Client: My target is the POU-specific domain of POU domain, class 5, transcription factor 1, from Macaca mulatta: DIKALQKELEQFAKLLKQKRITLGYTQADVGLTLGVLFGKVFSQTTICRFEALQLSFKNMCKLRPLLQKWVEEAD

The starting design is a nanobody: QLQLVESGGGLVQAGGSMRLSCAASGSIDRYVMGWHRQAPGKQRELVAAIFRRFTYYDDSVKGRFTISRDNTKNTVYLQMNSLKVEDTAVYYCARRSYTGADTDYWGQGTQVTVSS

In silico complex, binder last:
Amino acid sequence: DIKALQKELEQFAKLLKQKRITLGYTQADVGLTLGVLFGKVFSQTTICRFEALQLSFKNMCKLRPLLQKWVEEAD
Amino acid sequence: QLQLVESGGGLVQAGGSMRLSCAASGSIDRYVMGWHRQAPGKQRELVAAIFRRFTYYDDSVKGRFTISRDNTKNTVYLQMNSLKVEDTAVYYCARRSYTGADTDYWGQGTQVTVSS
Repeated sequence: DIKALQKELEQFAKLLKQKRITLGYTQADVGLTLGVLFGKVFSQTTICRFEALQLSFKNMCKLRPLLQKWVEEAD
Repeated sequence: QLQLVESGGGLVQAGGSMRLSCAASGSIDRYVMGWHRQAPGKQRELVAAIFRRFTYYDDSVKGRFTISRDNTKNTVYLQMNSLKVEDTAVYYCARRSYTGADTDYWGQGTQVTVSS
């Protein structure tokens, strides 16, 4: 169900932003971290657009599992 | 100008352990730091990396090597356990650029030789 997936993405983006800010990470820092975890660095702009739900639905879904790992391992 | 100085290399028997240190002359806190190695006749390869509390290990060293950092001393460590002859290489400490695209600074390297 596309509506359910969109709501999940919205809630996840909110969680990501809250955790990032609480831990003192910039959007660029998150992008660097994905480079450490997965071998591909993502730009500040890409992380910014993810948090704002401004990537295509396909790209939001592709990036979400990577950022989920960030959320789980950040502390 | 940031300077990176490695220490702790040497000769060790296979199965042994060794700890490398990399002392930085400036802050490393907001940068990806890494250990690379270059065996004779091979390209330099990434072994481990660290950014804040996130780490990466090449599959060949996972479970045997541990990268860590001491924020108060601007120092990065590589603990190497269960060493194999294949781990023989010059080990280099590196700091990546702020954008993460390239490596900005390399240390001079420290030789690690594992004998059977």

How does it sit on the target?

Consultant: Mostly through CDR2, against a largely helical surface. Numbering each chain sequentially, binder F54 nestles among target Y25, T33, L37, W70, E73 and A74. Binder V32, F51 and Y56 cover a neighbouring stretch made of target D29, L32, T33 and V36. Binder R30 and R52 form salt bridges with target D29, while R52 and R53 hydrogen-bond to the target backbone at G24 and D75, respectively. All structures and outcomes here are computed, with nothing made or measured.

Client: Call the best design so far the reference. How does the pair R30->Q and F51->Y change binding?

Consultant: It erodes predicted binding. Neutral Q30 loses the salt bridge to target D29. Y51 gains a hydrogen bond to D29 but gives up contact with target T33. This variant alone cannot divide the blame between the mutations.

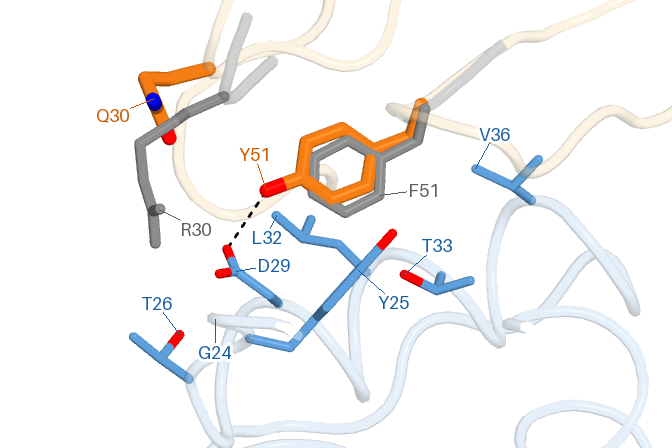
R30->Q and F51->Y near target D29, L32 and T33, with old side chains gray, new ones orange and target residues blue. These views use one predicted model apiece and draw its polar contacts as dashes; the text follows the consensus of the predictions, so the two can differ.

Client: How does F51->Y alone alter recognition of the target?

Consultant: Recognition is predicted to worsen, even with R30 retained. The tyrosine again bonds to target D29 and loses T33, which suggests that the added hydroxyl does not repay the lost packing.

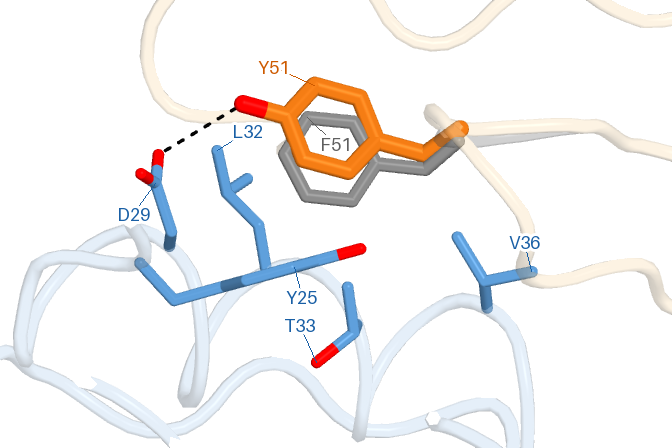
F51->Y beside target D29, L32 and T33.

Client: Does R53->E improve binding, or is it a liability?

Consultant: It's a predicted liability. R53 rests against target D75 and bonds to its backbone, whereas E53 bonds to target Y25 instead. A negative charge probably sits poorly near the target's acidic E73 and D75.

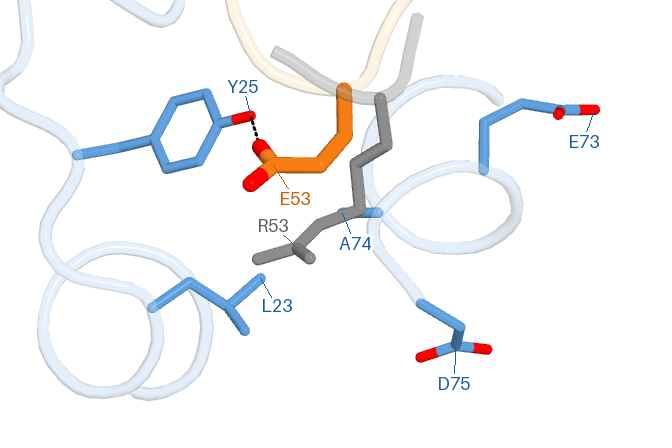
R53->E with target Y25, E73 and D75.

Client: Would D104->P, in CDR3, make the binder better?

Consultant: Probably not; it looks worse. Neither residue keeps hold of the target, and binder R53 even gains contact with target A74, so the contacts don't explain the decline. Proline may constrain the loop unfavorably.

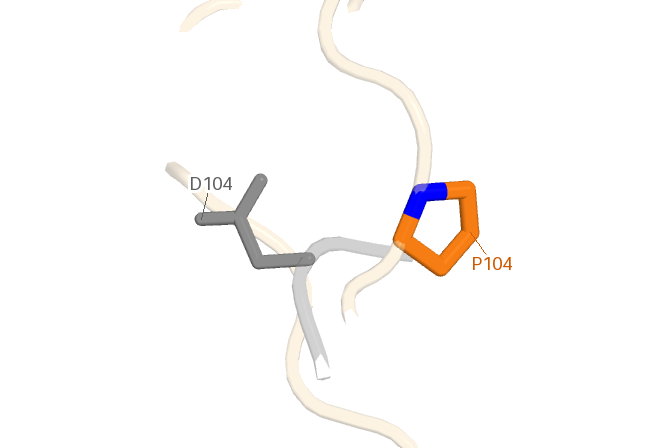
D104->P, with no target residue near enough to draw.

Client: What happens to binding with V32->I and F51->Y together?

Consultant: It is predicted to go up, and this variant becomes the reference. In CDR1, I32 keeps valine's contacts with target L32 and V36 and also reaches G35. Y51 bonds to target D29 while now retaining T33, although binder R30 loses its salt bridge. Since F51->Y alone is unfavorable, isoleucine appears to make the difference, perhaps by filling space with its extra carbon.

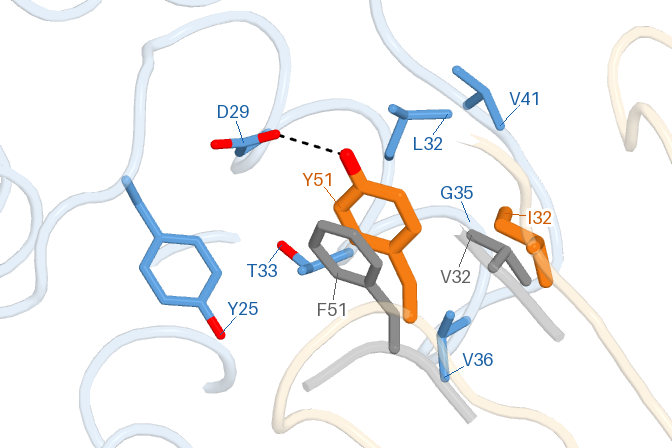
V32->I and F51->Y against target D29, L32, T33, G35 and V36.

Client: Does the F54->D variant bind less well than this new reference?

Consultant: Yes, far less well in the prediction. The phenylalanine ring lies against target Y25, L37 and W70, while the aspartate variant has no reliable placement. A small, charged group is probably a poor occupant of that greasy site, especially beside target E73.

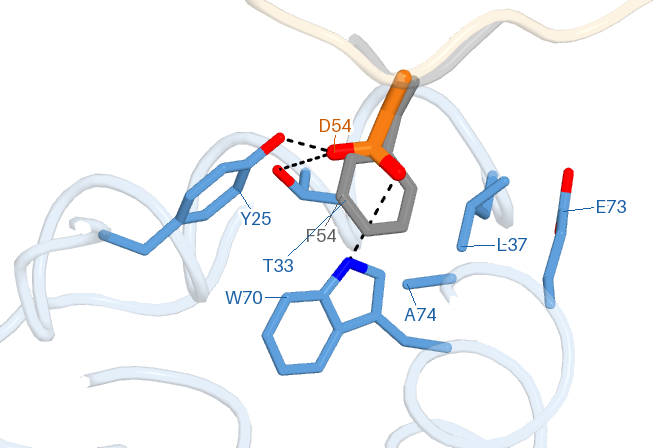
F54->D among target Y25, L37, W70 and E73.

Client: Briefly, how does combining F54->Y with Y56->L change binding?

Consultant: It sharply erodes predicted binding. One mutation adds a hydroxyl to the ring beside target W70, and the other replaces the ring lying on target V36. The resulting complex is too uncertain for me to read new contacts, and either mutation could be responsible.

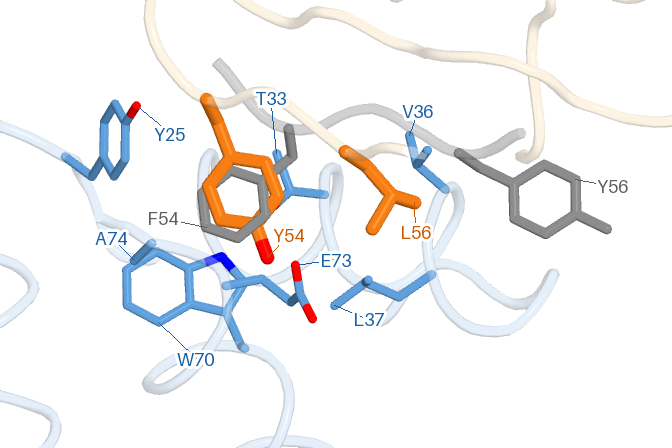
F54->Y and Y56->L near target Y25, V36, L37 and W70.

Client: How do I32->L and Y56->H together alter recognition?

Consultant: Modelled recognition worsens greatly, and no dependable binding arrangement emerges. Both original residues touch target V36. Leucine branches differently and histidine is smaller and more polar than tyrosine, so that packing may suffer, but their effects cannot be separated.

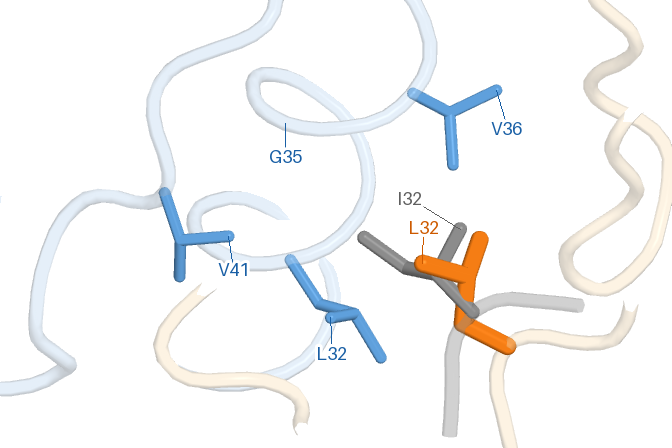
I32->L on the binder, beside target L32, G35 and V36.

Client: Is Y51->Q with Y98->L an improvement or a liability?

Consultant: A severe liability, by prediction. Y51 lies across target D29, L32 and T33, while Y98 in CDR3 has no lasting contact. The variant's position on the target is unresolved. Lost packing at 51 or a disturbed CDR3 could each contribute.

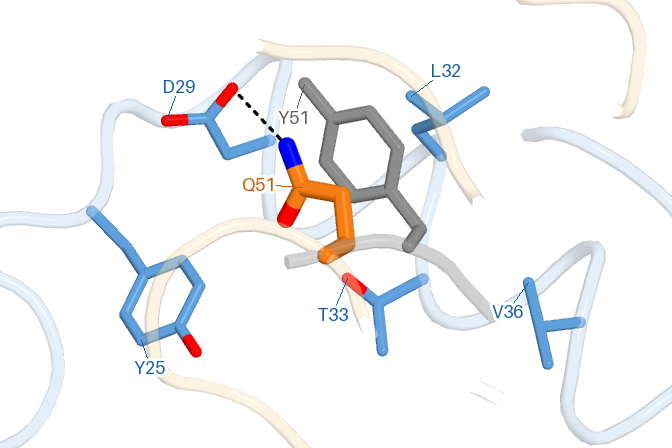
Y51->Q alongside target D29, L32 and T33.

Client: Would F54->R make a better binder?

Consultant: Probably not; it looks much worse. Arginine still touches target Y25, W70 and E73, and adds a hydrogen bond to the W70 backbone and a salt bridge to D75. But it abandons target T33, L37 and A74. The polar gains apparently cannot replace the ring's packing.

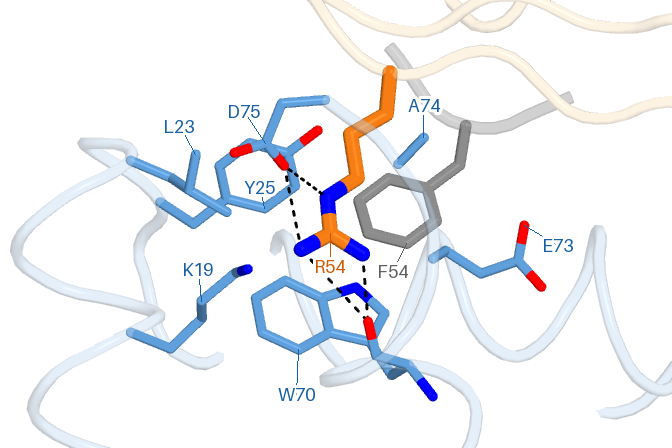
F54->R with target Y25, W70, E73 and D75.

Client: What happens to binding with F54->Y by itself?

Consultant: It is expected to fall steeply, even with Y56 intact. Phenylalanine's broad contact gives way to a complex with no trustworthy geometry. Only a hydroxyl is added, so I infer that the site lacks either room or a bonding partner for it.

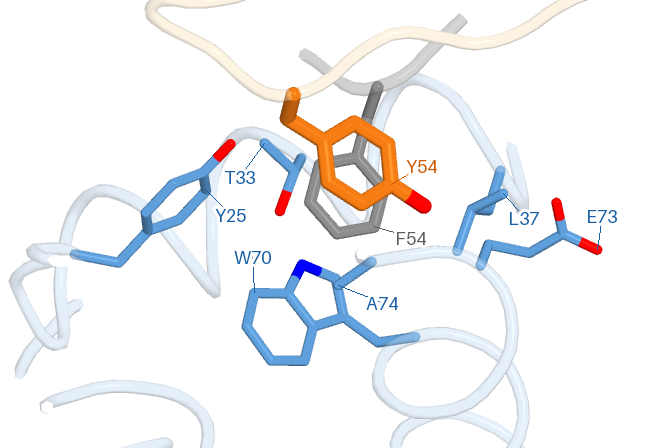
F54->Y amid target Y25, T33, L37 and W70.

Client: Does the F54->V variant bind less well than the reference?

Consultant: Yes, predicted binding is far weaker. Valine keeps target Y25, T33 and L37 but no longer reaches W70, E73 or A74. New contacts from binder R52 to target D29 and binder T99 to target V41 don't compensate. Hydrophobicity seems insufficient without the ring's reach.

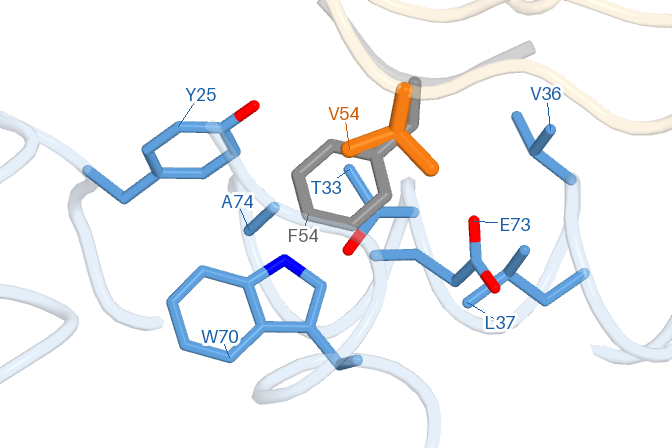
F54->V near target Y25, T33, L37 and W70.

Client: How does S97->W change binding?

Consultant: It greatly erodes computed binding. S97 has no stable target contact, and the variant cannot be placed with confidence, so contacts offer no explanation. The bulky tryptophan might crowd CDR3 or its neighbours.

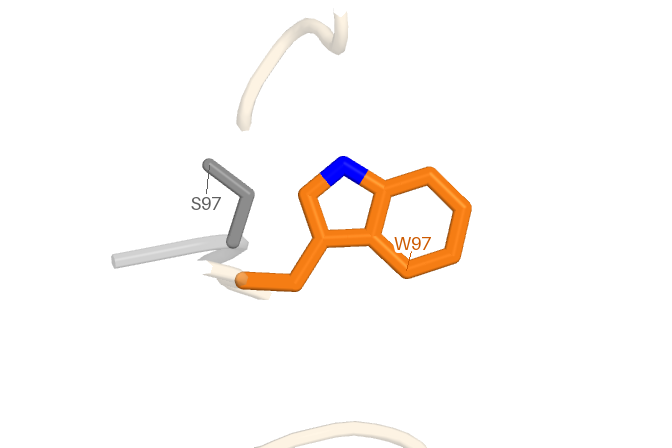
S97->W laid onto the reference's pose, with no target residue close enough to show.

Client: How does Y51->M alter the way the binder recognises the target?

Consultant: Predicted recognition improves, so the reference now carries I32 and M51. Methionine gives up the hydrogen bond to target D29 but still lies against D29, L32 and T33. Binder R30 regains its salt bridge to D29 as R52 loses its own, and F54 extends to target V36. A flexible, nonpolar chain may let the surrounding interface settle more comfortably.

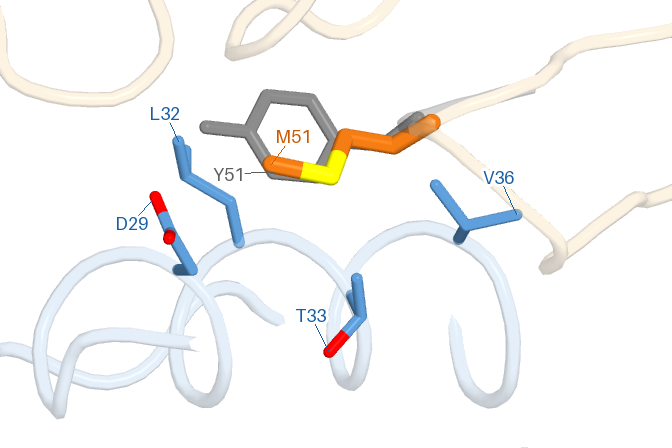
Y51->M against target D29, L32, T33 and V36.

Client: With M51 in place, does F54->R improve binding, or is it a liability?

Consultant: It's a major predicted liability. The ring it removes spans target Y25, V36, L37 and W70, and this time no credible arrangement appears. The change at 51 evidently doesn't make this site welcome a charge.

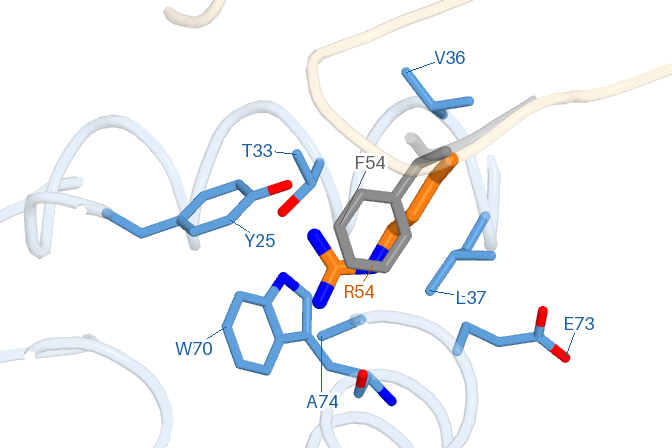
F54->R overlaid on the reference's pose, near target Y25, V36, L37 and W70.

Client: Would D102->G make the binder better?

Consultant: Probably not; it looks about the same, and the reference keeps D102. Neither aspartate nor glycine at this CDR3 position steadily engages the target, which fits a neutral result.

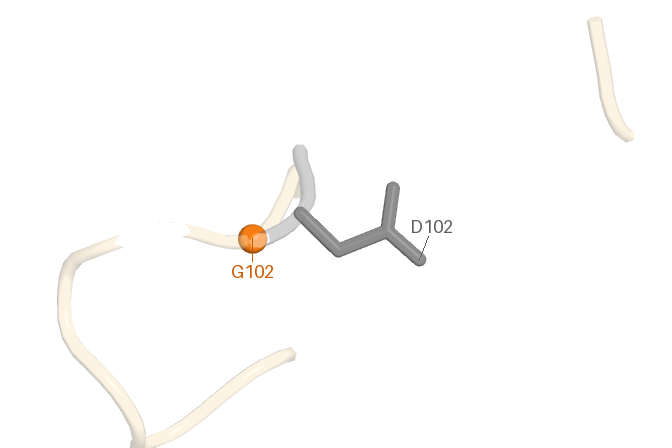
D102->G, with no target residue within drawing range.

Client: What happens to binding in the variant with I32->V and F54->N?

Consultant: It drops heavily in the prediction, leaving the new contacts uncertain. Valine shortens the side chain touching target L32 and V36, while asparagine puts a small amide where the ring meets target W70. Earlier variants make me suspect F54->N, but this pair doesn't isolate it.

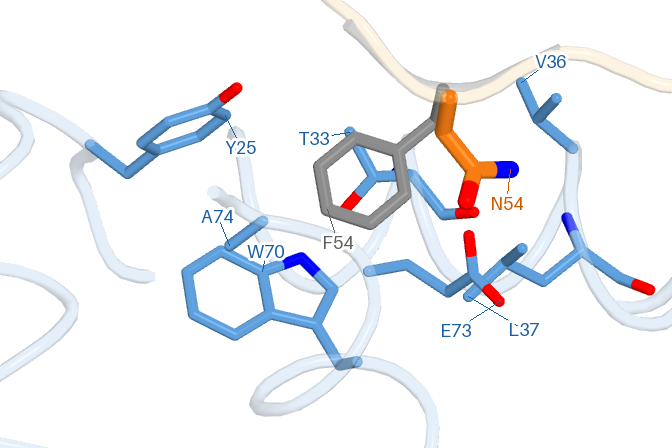
F54->N superimposed on the reference's pose, among target Y25, L37 and W70.

Client: Does F54->R with T55->S bind less well than the reference?

Consultant: Yes, it is predicted to bind far less well, with no settled placement. T55 only grazes target V36, whereas F54 is extensively packed. F54->R alone already carries a large penalty, and serine shows no sign of rescuing it.

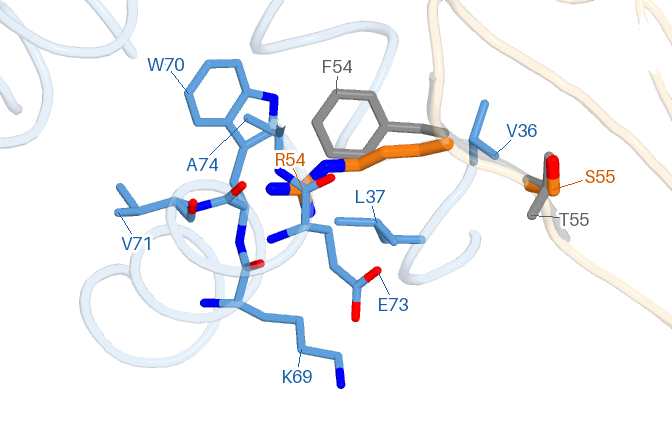
F54->R and T55->S laid onto the reference's pose, near target V36, L37 and W70.

Client: How does Y56->R change binding?

Consultant: It boosts predicted binding, and R56 joins the reference. Both tyrosine and arginine rest on target V36, so the contacts don't account for the gain. Arginine's hydrocarbon stem may preserve the packing while its charged tip stays in water.

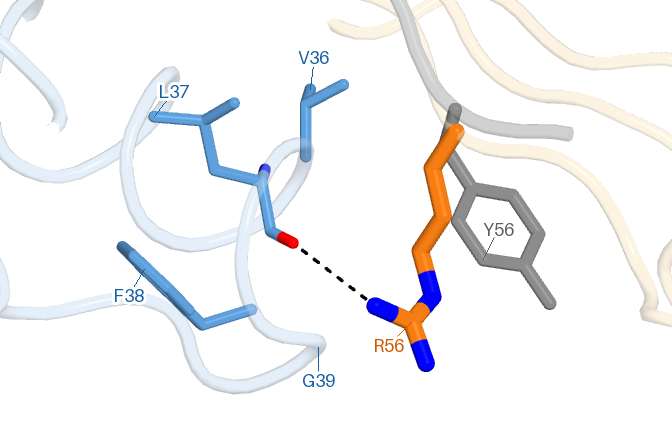
Y56->R beside target V36, L37, F38 and G39.

Client: Which design is best overall?

Consultant: The one carrying V32->I, F51->M and Y56->R, which is predicted to be far better than the start and has a confidently modelled interface. Its sequence is: QLQLVESGGGLVQAGGSMRLSCAASGSIDRYIMGWHRQAPGKQRELVAAIMRRFTRYDDSVKGRFTISRDNTKNTVYLQMNSLKVEDTAVYYCARRSYTGADTDYWGQGTQVTVSS

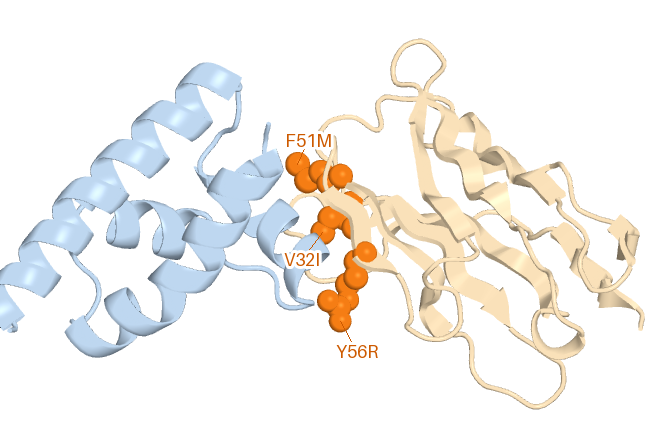
The whole final complex, with the target pale blue, the binder pale orange and side chains that differ from the start as orange spheres.

Client: So what does this target want from a binder?

Consultant: Above all, the predictions favor phenylalanine at binder position 54, reaching from target Y25, T33 and L37 across to W70, E73 and A74. Beside it, they favor isoleucine at 32 against target L32 and V36, flexible methionine at 51 over target D29, L32 and T33, and arginine at 56 on target V36. Binder arginines supply the polar contacts: R30 pairs with target D29, R30 and R52 bond to the G24 backbone, and R53 bonds to the D75 backbone.

They argue against making position 54 smaller, charged or even hydroxylated, against an acid at 53, and against trading packing for an extra hydrogen bond. They also disfavor tryptophan at 97 and proline at 104, so a CDR3 position without steady target contact is not necessarily free to change.